Scientist: The surface this nanobody covers is one face of a helix, with a nearby loop and strand, on a RidA family protein from Roseobacteraceae.

The target sequence is: MQDIARFHTATRMSQMVIHNGTIYLAGQVGNRGDSVADQTRTCLEKVDALLAEAGVDKTRILQTTVWLADMADFAEMNSVWDAWVPEGHAPARACGEAKLAHPELTVEVIVIAAARPAPGALEHGDTAR

The starting nanobody is: EVQLLESGGGEVQPGGSLRLSCAASGSPISGDSMSWYRQAPGKQREWVSTITSDGSTNYAESVKGRFTISRDNAKNTLYLQMSSLRAEDTAVYYCARLMLDEDDDDILQLYWGQGTLVTVKP

Colleague: Numbering runs sequentially along each chain, not by an antibody scheme. The structures and binding effects, however plausible, are computed rather than measured.

Scientist: Up, down, or flat: predicted binding after P28S+Q109K?

Colleague: Up, so this becomes the current lead. Binder position 28, in CDR1, makes no lasting contact either way, and position 109, in CDR3, only grazes target N31 and K46 as glutamine or lysine. The contacts don't explain the gain.

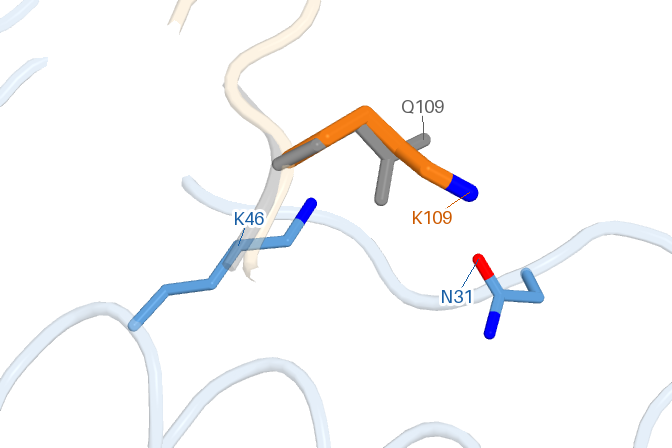
Q109K beside target N31 and K46, with the old side chain gray, the new one orange and target residues blue. Each close-up shows one of several predicted models, with close polar atoms joined by dashes; the description keeps to bonds found in a majority of the models.

Scientist: Relative to the current lead, would L98P+D106S+I107L be expected to raise or lower binding?

Colleague: Lower it sharply, most likely. In the lead's CDR3, L98 rests against target H8, A49 and L50, D106 forms a salt bridge with target R12, and I107 hardly touches the target. The variant has no reliable bound pose. Proline may distort the loop and serine removes a charge, but this trial can't separate those effects.

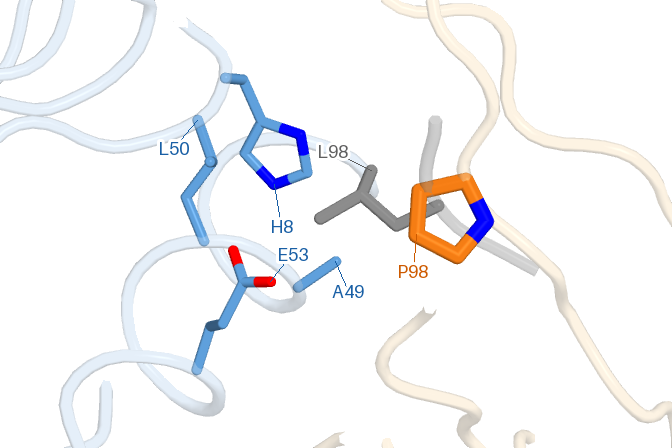
L98P laid onto the earlier design's pose, near target H8, A49, L50 and E53.

Scientist: Is predicted binding impaired by N58D+L110D?

Colleague: Yes, severely. The lead's N58, in CDR2, hydrogen-bonds to the backbone of target V56, and its L110 lies against target E45 and A49. The variant can't be placed confidently, but aspartate at 110 would plausibly give up nonpolar contact and be repelled by that glutamate.

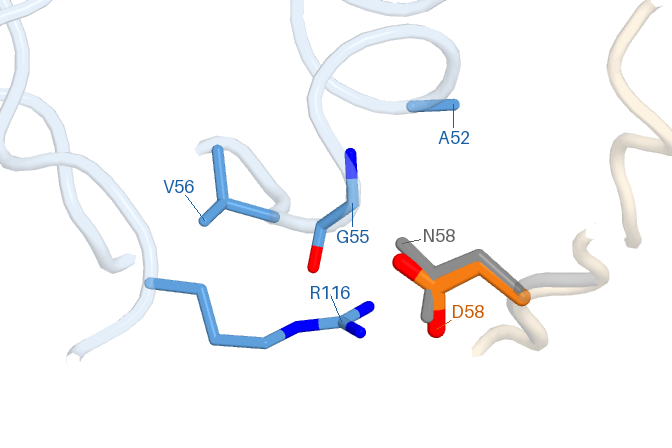
N58D laid onto the earlier design's pose, near target A52, G55, V56 and R116.

Scientist: Tell me plainly whether T50I+T52I+L108G helps or harms modelled binding.

Colleague: Neither, really, so the lead stays. Both CDR2 isoleucines keep the threonines' contacts with target A52 and E53, and binder I50 now reaches both. Glycine at 108 loses leucine's packing against target H8, Q15 and L50 but retains the backbone hydrogen bond to target K46. Gains and losses may cancel.

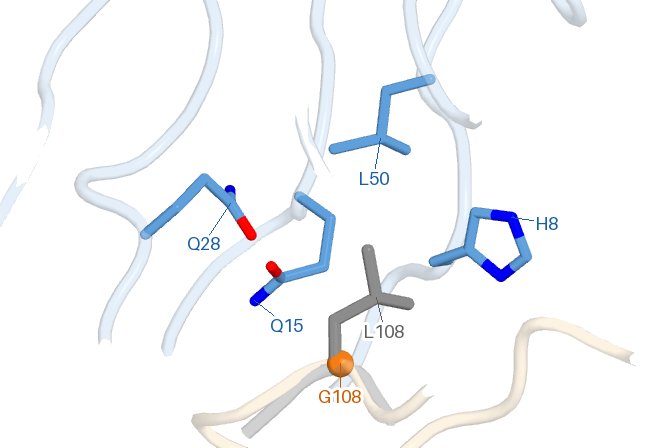
L108G with target H8, Q15, Q28 and L50.

Scientist: Tighter or looser binding after L100T+L108T?

Colleague: Looser, by prediction. Binder position 100 lets go of target H8 and Q15. Position 108 keeps target Q15 and its backbone bond but loses target H8 and L50, while binder L98 slips off target A49. Threonine is shorter and more polar than leucine, so it probably covers this patch less well.

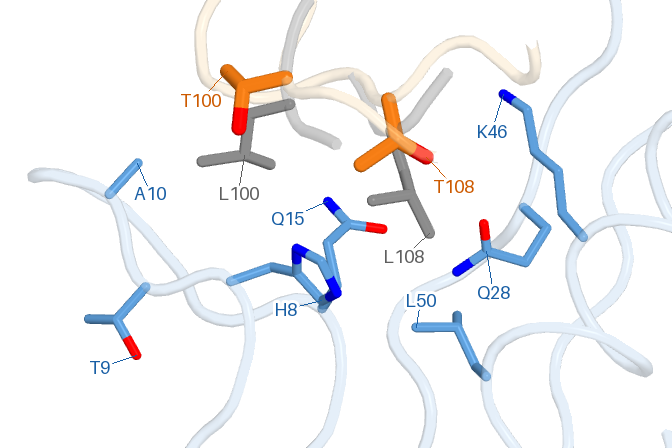
L108T and L100T with target H8, A10, Q15, K46 and L50.

Scientist: Is the N58K+L100S variant predicted to bind worse than the current lead?

Colleague: Yes, it is. Lysine at 58 still touches target G55 but lacks asparagine's bond to the target V56 backbone. Serine at 100 loses target H8 and Q15, as threonine does. The binder shifts and gains hydrogen bonds elsewhere, including one from its K109 to target N31, apparently without making up the loss.

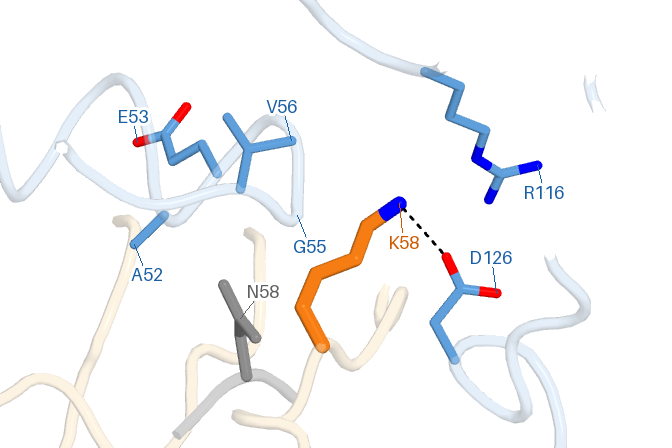
N58K with target A52, E53, G55 and V56.

Scientist: Up, down, or flat: expected binding after N58F+L98K+L110H?

Colleague: Far down, with no trustworthy pose to inspect. In the lead, binder L98 and L110 both touch target A49 on the helix, so charged or polar replacements may suit that spot poorly. Phenylalanine at 58 also can't form a side-chain hydrogen bond. Any of the three could contribute.

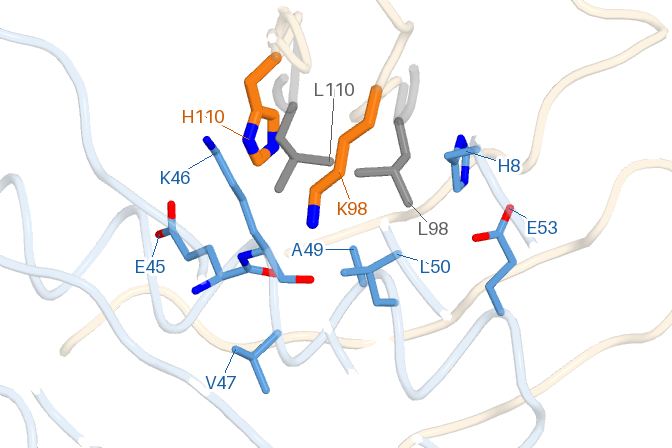
L98K and L110H laid onto the earlier design's pose, near target H8, E45, K46, A49 and L50.

Scientist: Would D106Y+L110K be expected to raise or lower binding against the current lead?

Colleague: Lower it, and by a lot. Tyrosine at 106 touches target R12 and M13 and keeps the backbone bond to target Q15, but can't form aspartate's salt bridge. Lysine at 110 retains target A49 yet loses target E45, despite their opposite charges. The pose moves, and framework R45 and W112 also part from that glutamate.

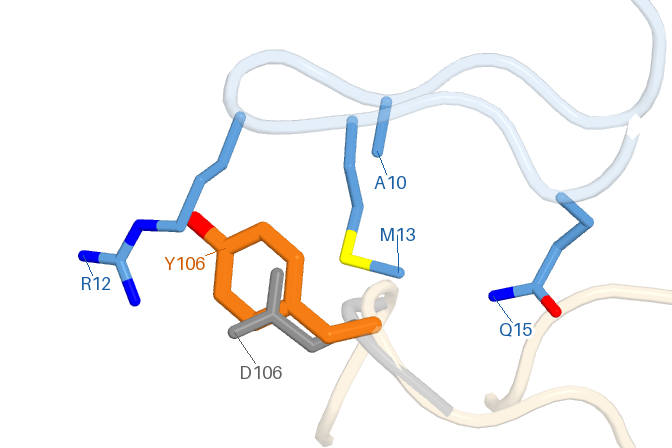
D106Y with target A10, R12, M13 and Q15.

Scientist: Is modelled binding impaired by M99Q+D106G?

Colleague: Yes, greatly. Glycine at 106 keeps the backbone bond but gives up target R12 and M13. Binder D105 leaves target A10 to take over the salt bridge, binder D104 pairs with target R32, and binder L98 loses target H8. Position 99 has no stable contact before or after, though it could influence the loop's shape.

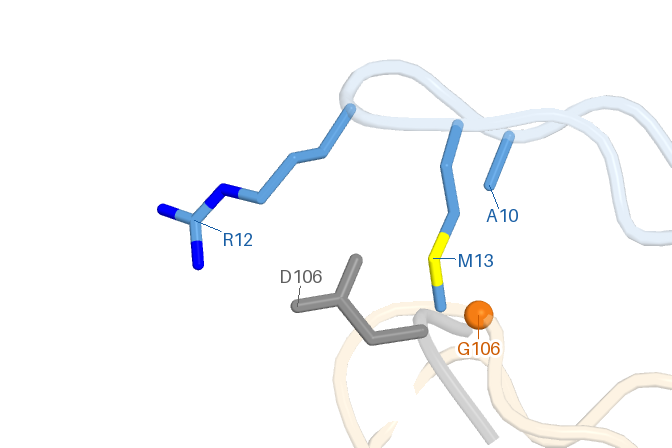
D106G with target A10, R12 and M13.

Scientist: Plainly, does S33R+L108F+K109A help or harm predicted binding?

Colleague: It harms it badly. Binder S33, in CDR1, hydrogen-bonds to target E53, whereas the much longer arginine bonds to target H8 instead. Phenylalanine at 108 loses target H8 and L50, and position 109 stays marginal. The binder shifts, perhaps because the bulkier side chains don't fit the original arrangement.

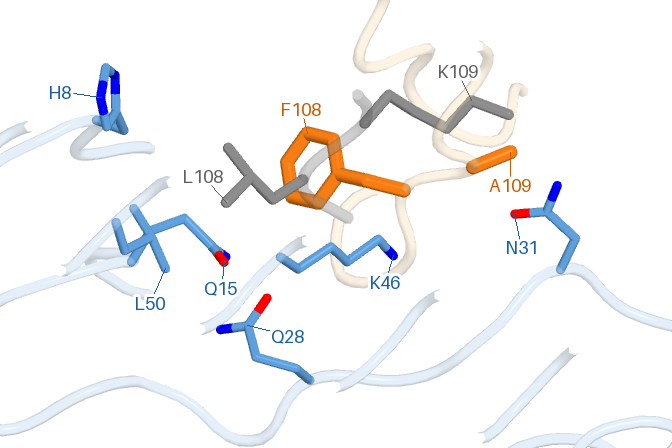
L108F and K109A with target H8, Q15, N31, K46 and L50.

Scientist: Tighter or looser after T50S+K109V?

Colleague: Looser binding is expected. Binder T50 sits against target A52, while serine, a methyl group smaller, only brushes it. Valine at 109 loses lysine's faint contact with target N31 and K46. Either small loss might matter.

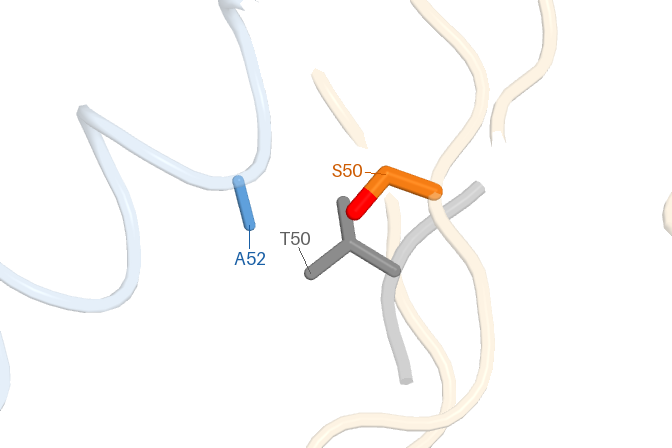
T50S beside target A52.

Scientist: Is L98I+D106G worse at binding than the current lead?

Colleague: No, it is predicted to be about equivalent, and the lead stands. Isoleucine at 98 keeps target A49 and exchanges target H8 and L50 for E53. Glycine at 106 again loses its salt bridge, while binder D105 and D104 pair with target R12 and R32. So D106G can be tolerated, and the large drop with M99Q+D106G seems to depend on the accompanying substitution.

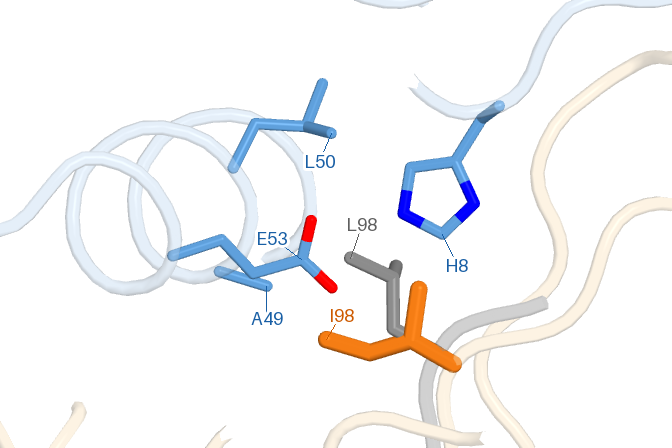
L98I with target H8, A49, L50 and E53.

Scientist: Up, down, or flat: computed binding after L98F+D103E?

Colleague: Up, and both substitutions enter the current lead. Phenylalanine at 98 keeps target A49 and L50, leaves H8, and adds K46 and E53, so its broad ring may cover the helix well. Binder position 103 makes no persistent contact with either acid, but this trial doesn't isolate the cause.

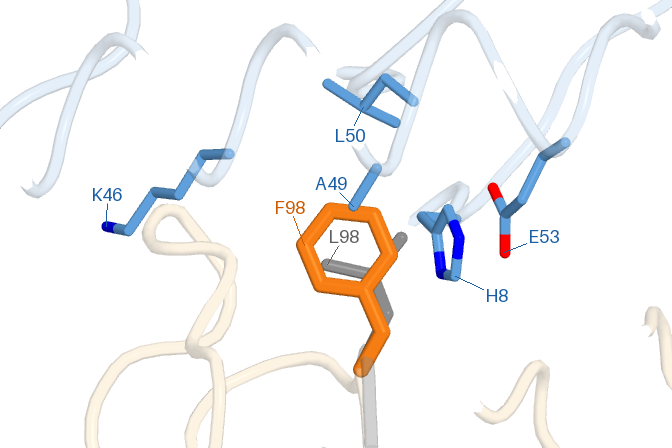
L98F with target H8, K46, A49, L50 and E53.

Scientist: Relative to that lead, would D54E+F98L be expected to raise or lower binding?

Colleague: Neither; it would likely leave binding about unchanged, so the lead keeps F98. Leucine trades target K46 for H8 and holds target A49, L50 and E53. Binder position 54 has no settled contact either way. This suggests the ring isn't essential.

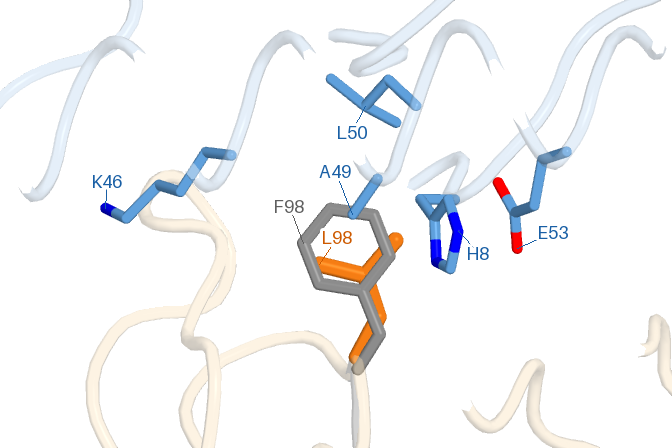
F98L with target H8, K46, A49, L50 and E53.

Scientist: Is binding impaired by I29F+G31D+F98L?

Colleague: Not at all; it's predicted to be enhanced, and this becomes the current lead. Leucine at 98 again trades target K46 for H8. Neither CDR1 position, 29 or 31, holds a target contact before or after. Since F98L with D54E is neutral, the CDR1 pair may help indirectly, but the contacts don't show how.

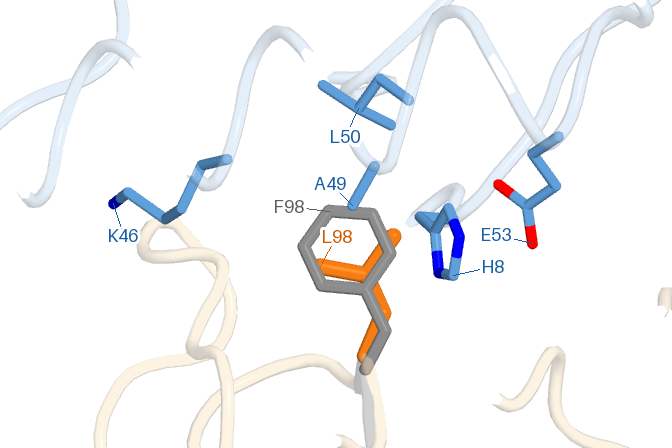
F98L among target H8, K46, A49, L50 and E53.

Scientist: Tell me plainly whether T50S+D105S helps or harms.

Colleague: It harms predicted binding, heavily. Binder T50 and D105 rest against target A52 and A10 respectively, and the serines only skim them. Both trials containing T50S fare worse, which casts suspicion on it, though neither tests it alone.

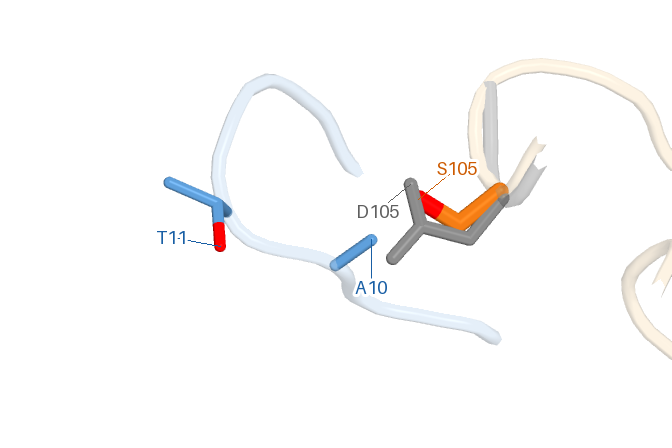
D105S beside target A10 and T11.

Scientist: Which design is best overall?

Colleague: The one carrying P28S+I29F+G31D+D103E+Q109K, with leucine restored at 98. It is predicted to bind far better than the start, with a confidently modelled interface, although none of those substitutions makes a firm target contact.

Its sequence is: EVQLLESGGGEVQPGGSLRLSCAASGSSFSDDSMSWYRQAPGKQREWVSTITSDGSTNYAESVKGRFTISRDNAKNTLYLQMSSLRAEDTAVYYCARLMLDEEDDDILKLYWGQGTLVTVKP

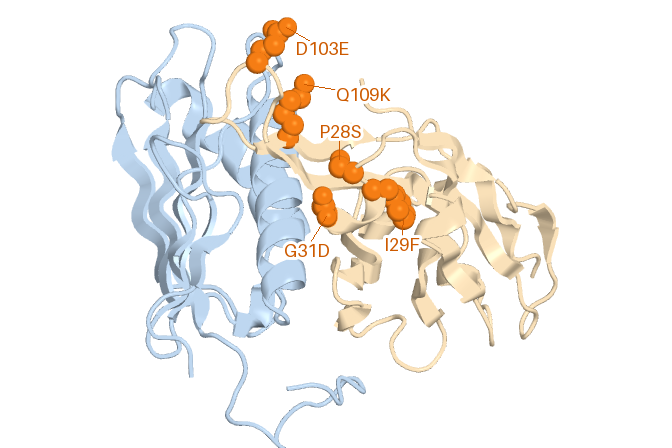
The whole final complex, with the target pale blue, the binder pale orange and side chains that differ from the start as orange spheres.

Scientist: So what does this target want from a binder?

Colleague: The predictions favor nonpolar CDR3 side chains over the helix and the patch around target H8 and Q15: leucine or phenylalanine at 98, and leucines at 100, 108 and 110. Isoleucine at 98 and glycine at 108 are each tolerated in one combination. They also favor aspartates at 105 and 106, near target A10 and R12, although the one at 106 is sometimes dispensable.

Around that core, they favor a small hydrogen-bonding serine at binder 33 facing target E53, threonine or possibly isoleucine at 50 against target A52, and asparagine at 58 for the target backbone. Framework Y37, R45 and W112 gather around target E45.

They disfavor combinations that put proline or lysine at 98, charged or polar residues at 110, short polar residues at 100, serine at 50, or extra bulk at 33 and 108. Every trial changes several positions, so these preferences remain inferences.